# Exploring a nanobody interface with a PqqD family protein

The target is a PqqD family protein from Roseobacteraceae, or possibly one domain of it.

Target sequence: MARLLRQNEWLDVRQLEGQIFLIDEEGGRIHHLNETASALWRLLDTPATRKEVVAEFRFLFPEEDPVRLKSAIKGLLRDLVETGILKKSERQPPD

Starting nanobody, numbered sequentially along the chain: QVQLQESGGGLVQAGGSLRLSCAASGRTSNIIAMGWFRQAPGKEREFVAAISARGVLTNYADSVKGRFTISRDNAKNTVYLQMNSLKPEDTAVYYCAAQDEDSTTNEWVYWGQGTQVTVSS

Co-folded model of the target and the binder:
């Protein structure tokens, strides 16, 4: 069963010149998302599983090696959860 | 493992509209994208439109942009192709196809049997 990934709703979202900055007022931090992390953030306007996020990156970048892309996106998702930018929720049954 | 079944083809006058459906069954949780291809007699099969598994992302061939809309209903595991402003050159067999996450390439692995669309002038 896969958990949903979602944006941390407590972060204040700012955009400057197409880049995303997330403001954590409680923690006193500002997160600057690079282009890949910004794209990932936007895809999660609707909660999704890791599989769904990877599949959408494969859709966006069909010329990229799918194995390398999967590995890179898994690592990025892990990092974003660890820093509190993304959250995991209850597991969903498989489709 | 995945079966795709098209429906909704037929004969229509130029300028008319038609909606194709593609129902997916079997191990659908591994599908990462679904799409439509078409093949006219004597021509190579060509890409028409694709939609991601969640329905968030779409892509269209230049020849159909603005006239065709791909959408999906995840509750029914069904993808639709709304075809408007049809032209005689849209006449073809339309195939539903799907990409599988287990593939190490971005190939279209599953294919339907096709549905005929004929646009009369």
């Amino acid at each position: 069963m896969a958990r949903l990934l979602r944006q941390n709703e407590w972060l204040d979202v700012r955009q400057l010149e197409g880049q995303i900055f997330l403001i954590d007022e409680e923690g006193g931090r500002i997160h600057h998302l690079n282009e890949t992390a910004s794209a990932l953030w936007r895809l999660l306007d609707t909660p999704a599983t890791r599989k769904e996020v990877v599949a959408e990156f494969r859709f966006l970048f069909p010329e990229e090696d799918p194995v390398r892309l999967k590995s890179a996106i898994k690592g990025l998702l892990r990092d974003l959860v660890e820093t509190g930018i993304l959250k995991k929720s209850e597991r969903q049954p498989p489709d | 493992q995945v079966q795709l079944q098209e429906s909704g083809g037929g004969l229509v006058q130029a300028g008319g509209s038609l909606r194709l459906s593609c129902a997916a069954s079997g191990r659908t949780s591994n599908i990462i994208a679904m799409g439509w291809f078409r093949q006219a007699p004597g021509k190579e099969r060509e890409f028409v439109a694709a939609i991601s598994a969640r329905g968030v992302l779409t892509n269209y061939a230049d020849s159909v942009k603005g006239r065709f809309t791909i959408s999906r209903d995840n509750a029914k595991n069904t993808v639709y192709l709304q075809m408007n402003s049809l032209k005689p050159e849209d006449t073809a067999v339309y195939y539903c196809a799907a990409q599988d996450e287990d593939s190490t390439t971005n190939e279209w692995v599953y294919w339907g049997q096709g549905t005929q669309v004929t646009v009369s002038s």

Every structure here is a computer model, and every effect on binding is predicted from those models rather than measured.

## 1. A to W at position 50

The binder's A50, in CDR2, rests against the target's F59. With tryptophan there, the predicted effect is strongly negative. The mutant cannot be placed reliably on the target, probably because the large indole ring crowds the space that F59 occupies.

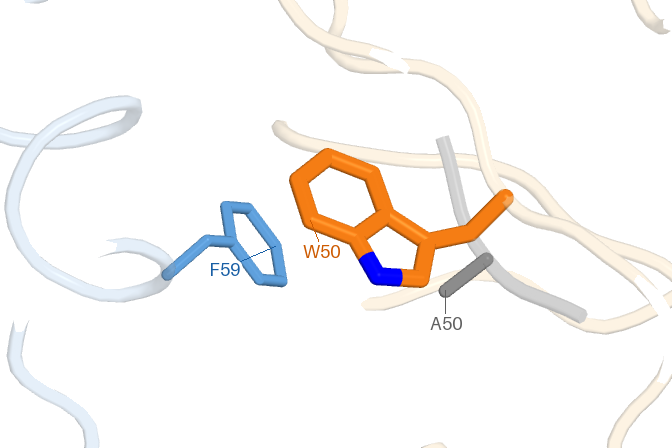
A to W at position 50 beside target F59, with the old side chain gray, the new one orange and target residues blue, as in all close-ups. Here and below, any dashes link polar atoms that lie close in one sampled model; the text counts only contacts that most of the models share.

## 2. R to V at position 54

R54 in CDR2 hydrogen-bonds to the backbone of target L43 and T46, lies against A48 and E52, and forms a salt bridge with E56. Valine is predicted to weaken binding. No dependable binding mode emerges, and a short, branched side chain may simply be unable to span this patch.

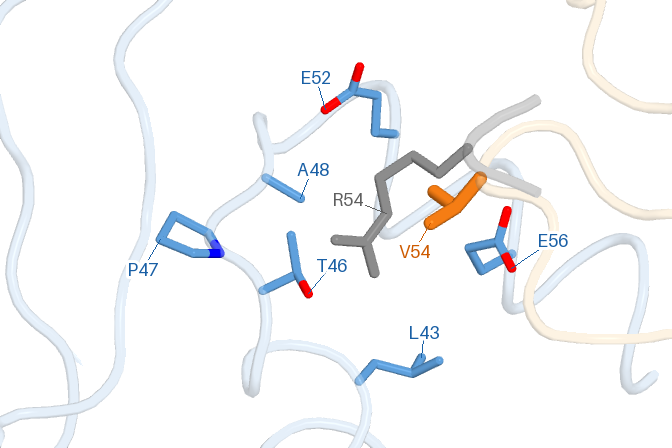
R to V at position 54, with target L43, T46, A48, E52 and E56.

## 3. N to L at position 30 and R to M at position 54

N30 in CDR1 has no lasting contact with the target, while R54 makes the polar network just described. Predicted affinity rises sharply, and this mutant becomes the template.

L30 still makes no stable contact. M54 lies along target T46, A48, E52 and E56, and its backbone hydrogen-bonds to E56. Elsewhere in the binder, A53 gains a backbone hydrogen bond to E56 and T104 reaches V67, while L57 lets go of L43 and E56. Methionine may cover the patch without the cost of burying a charge, but neither mutation can be credited separately.

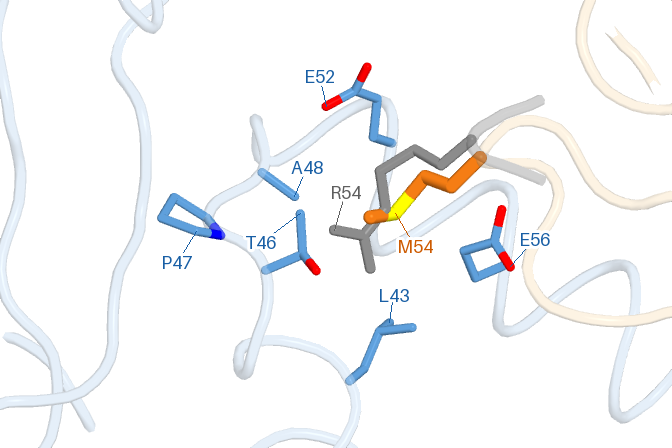
R to M at position 54, with target L43, T46, A48, E52 and E56.

## 4. M to K at position 54

The template's M54 covers target T46, A48, E52 and E56. Lysine is predicted to impair binding severely. It keeps most of these contacts and hydrogen-bonds to the backbone of P47, and binder I32 now touches R58. Yet lysine forms no salt bridge with the nearby glutamates, so its charge may lose contact with water for too little return.

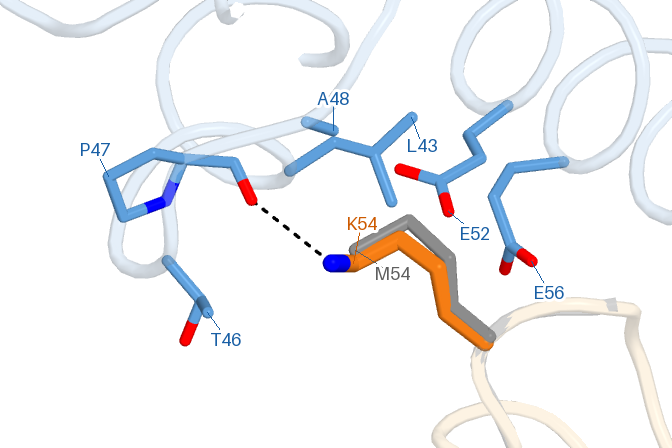
M to K at position 54, with target T46, P47, A48, E52 and E56.

## 5. A to G at position 33 and N to Y at position 106

A33 in CDR1 touches target F59, and N106 in CDR3 hydrogen-bonds to R58 and the backbone of P62. The pair is predicted to be very harmful, and the model finds no convincing arrangement. Glycine removes a methyl group from beside F59, and tyrosine replaces a compact amide with a bulky ring. Either could be responsible.

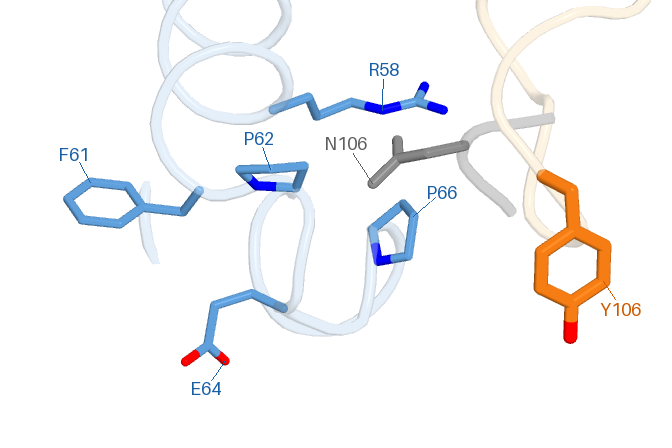
N to Y at position 106, laid onto the template's pose, with target R58, P62 and P66.

## 6. T to I at position 105

T105 in CDR3 hydrogen-bonds to target R58 through its backbone. With isoleucine, predicted affinity falls. The bond disappears, and I105 only grazes R58 and P66. A larger, nonpolar side chain may shift the loop without finding a useful surface to cover.

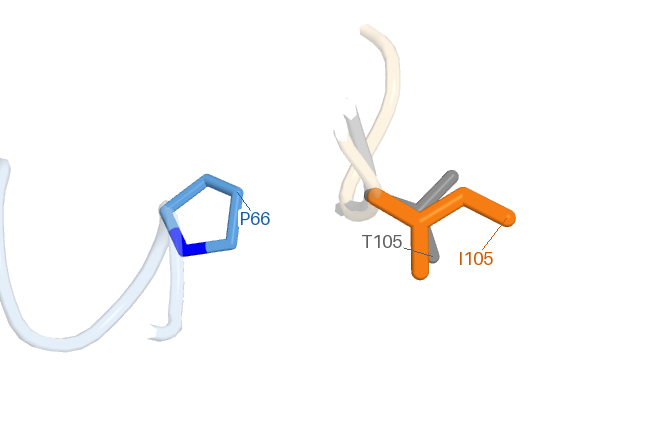
T to I at position 105, near target P66.

## 7. M to R at position 54 and T to S at position 104

M54 lies across the patch around target E52 and E56, and T104 in CDR3 touches V67. Together, the mutations are predicted to weaken binding greatly.

R54 regains its hydrogen bonds to the backbone of L43 and T46, though not its salt bridge. S104 merely brushes D65, P66 and V67, and binder S103 loses its backbone bond to R58. The result fits a preference for an uncharged residue at 54, but losing threonine's methyl group could also matter.

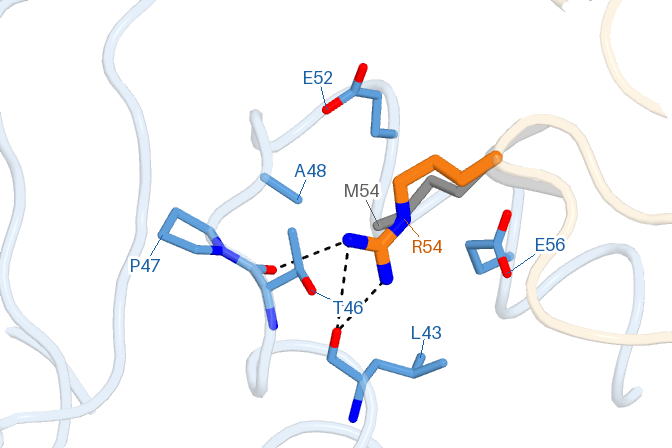
M to R at position 54, with target L43, T46, A48, E52 and E56.

## 8. A to P at position 50 and N to G at position 106

A50 borders target F59, while N106 bonds to R58 and P62. The predicted effect is large and negative, leaving the binder's placement uncertain. Proline may distort the strand carrying position 50, and glycine has no side chain for hydrogen bonding. Their effects cannot be separated.

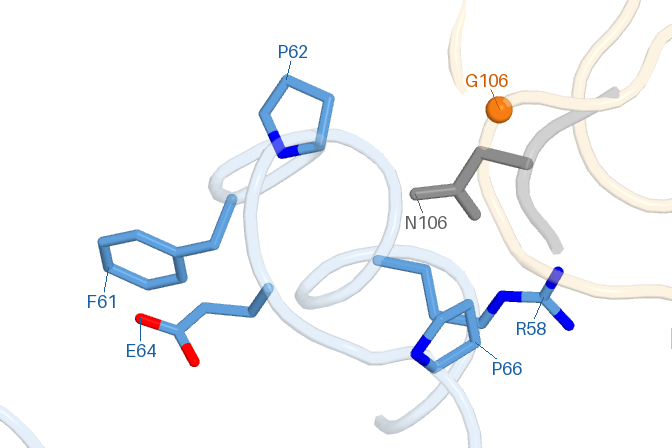
N to G at position 106, laid onto the template's pose, with target R58, P62 and P66.

## 9. T to L at position 105

This mutant again replaces T105, whose backbone bonds to target R58. Leucine is predicted to impair binding. Like isoleucine, it loses that bond and only skims R58 and P66. Since both shapes behave alike, the likely problem is nonpolar bulk, wherever the side chain branches.

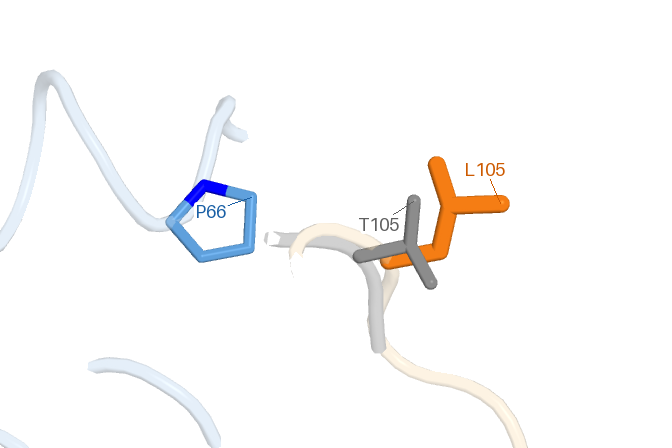
T to L at position 105, near target P66.

## 10. N to Q at position 59

The binder's N59, in CDR2, leans on the target's F59. Glutamine is predicted to be harmless but brings no clear gain, so the template stays. Q59 keeps the contact, and binder M54 additionally touches L43. There seems to be room for a slightly longer amide.

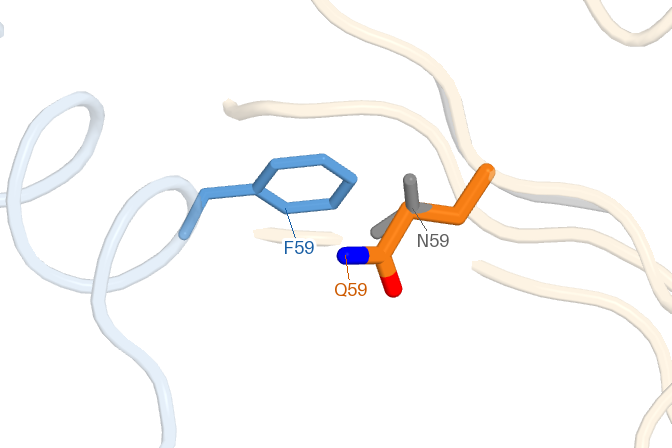
N to Q at binder position 59, beside target F59.

## 11. N to R at position 59 and N to E at position 106

Binder N59 touches target F59, and N106 bonds to R58 and P62. For this pair, the predicted effect is negative.

R59 stays against F59 and adds a hydrogen bond to its backbone, and M54 reaches L43. However, E106 holds no lasting contact, even with the oppositely charged R58, and T104 leaves V67. A loosened CDR3 is a plausible cause, although neither mutation is tested alone.

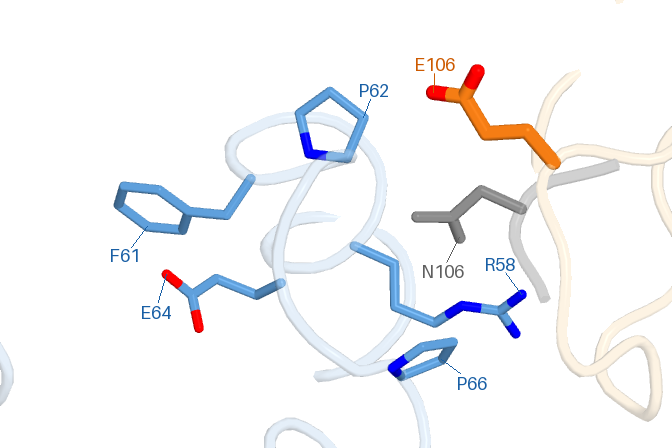
N to E at position 106, with target R58, P62 and P66.

## 12. A to L at position 53

A53 in CDR2 meets the target only through a backbone hydrogen bond to E56. Leucine is predicted to strengthen binding, and this mutant becomes the template.

L53 keeps that bond and settles against K51, E52 and A55 on a target helix, although binder S103 loses its backbone bond to R58. Lysine and glutamate have nonpolar stems beneath their charged tips, and covering these together with A55 probably explains the gain.

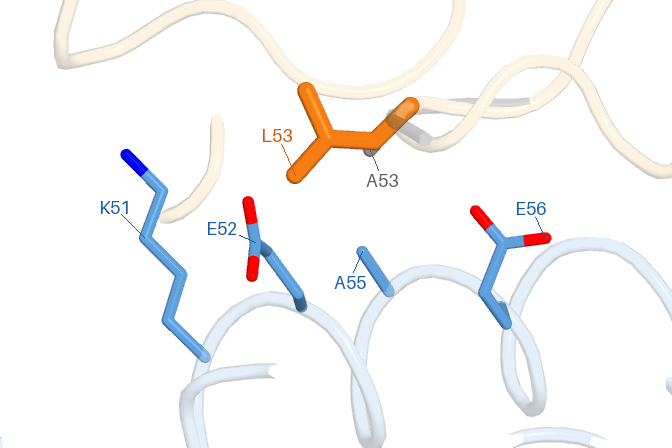
A to L at position 53, with target K51, E52, A55 and E56.

## 13. G to M at position 55

G55 in CDR2 sits just at the edge of contact with target E56. With methionine, predicted affinity falls steeply, and no trustworthy complex forms. The contacts offer little explanation. The loop may need a backbone shape that glycine adopts easily, or may lack room for a side chain.

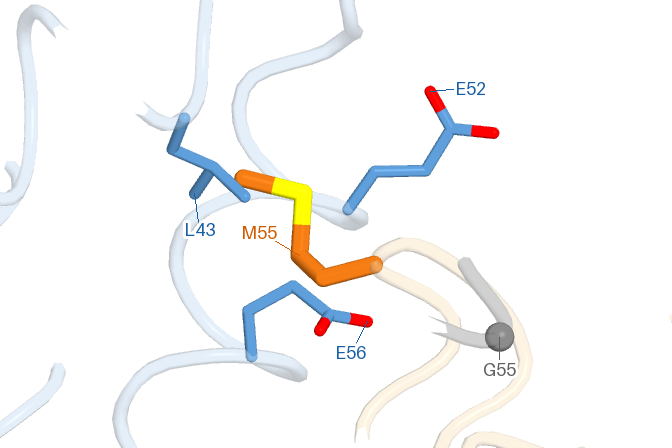
G to M at position 55, laid onto the template's pose, with target L43, E52 and E56.

## 14. L to I at position 30 and T to P at position 105

L30 has no stable target contact, and the T105 backbone bonds to R58. The combination is predicted to be harmful.

I30 also stays clear of the target, while P105 rests on P62. Binder S103 recovers its bond to R58, but T104 leaves V67, and N106 loses its bonds to R58 and P62. Proline's rigid ring may reshape CDR3, though the mutation at 30 could contribute.

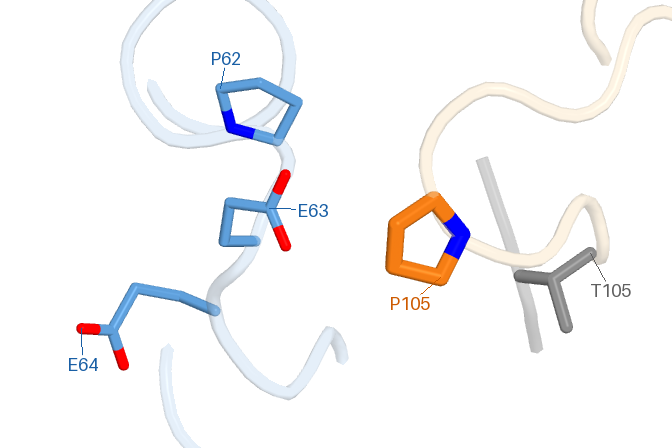
T to P at position 105, with the old binder laid onto the new pose, near target P62, E63 and E64.

## 15. L to I at position 53

L53 covers target K51, E52 and A55, and its backbone bonds to E56. Its isomer is predicted to weaken binding substantially. I53 keeps the backbone bond, and binder S103 regains its bond to R58, but the side-chain contacts with the helix vanish. Isoleucine branches closer to the backbone, which probably keeps it from lying where leucine does.

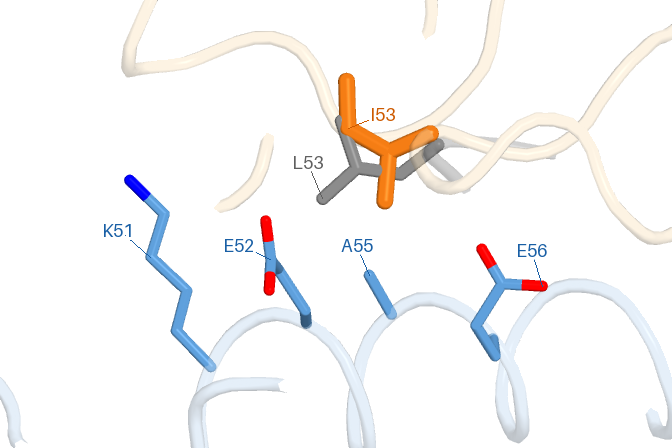
L to I at position 53, with target K51, E52, A55 and E56.

## 16. M to Y at position 54 and N to R at position 106

In this template, M54 touches target A48, E52 and E56, while N106 bonds to R58 and P62 and touches P66. The mutations are predicted to impair binding drastically, and the model cannot settle on a placement. Tyrosine may be too broad and rigid for its patch, or arginine may be repelled by R58.

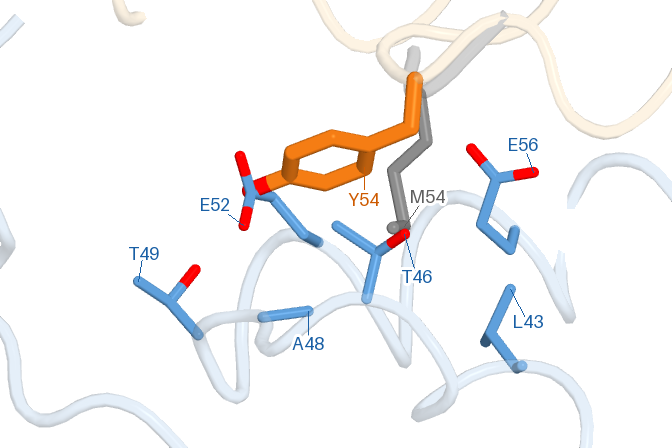
M to Y at position 54, laid onto the template's pose, with target T46, A48, E52 and E56.

## What the predictions favor

The best design is mutant 12, which carries N to L at position 30, A to L at position 53 and R to M at position 54. Its predicted binding is far better than that of the start, and its modelled interface is moderately confident.

Final sequence: QVQLQESGGGLVQAGGSLRLSCAASGRTSLIIAMGWFRQAPGKEREFVAAISLMGVLTNYADSVKGRFTISRDNAKNTVYLQMNSLKPEDTAVYYCAAQDEDSTTNEWVYWGQGTQVTVSS

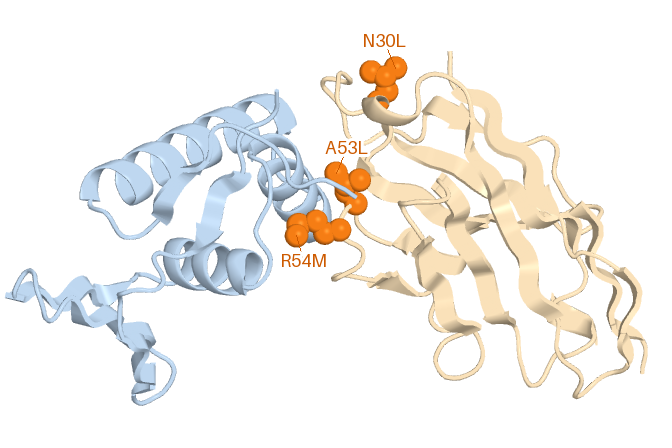
The final complex, with the target pale blue, the binder pale orange and the side chains that differ from the start as orange spheres.

The predictions favor a close fit around target F59, which is surrounded by binder A33, A50, S52, L57 and N59. Position 50 appears to need a small residue, while binder position 59 accepts either asparagine or glutamine.

Along the target's K51 to E56 stretch, they favor uncharged side chains of the right shape: leucine at 53 and methionine at 54, followed by glycine at 55. The backbone at 53 and 54 bonds to E56, and binder E101 forms a salt bridge with K51. L30 accompanies a large predicted gain, but its own role is unresolved.

Around target R58 and the P62 to V67 stretch, they favor keeping T104, T105 and N106. The evidence is firmest for T105, since 104 and 106 change only alongside other positions.

The modelled results argue against bulk at 50 or 55, branching next to the backbone at 53 or 54, and large nonpolar residues at 105. They also discourage a positive charge at 54, despite the acidic target residues around it.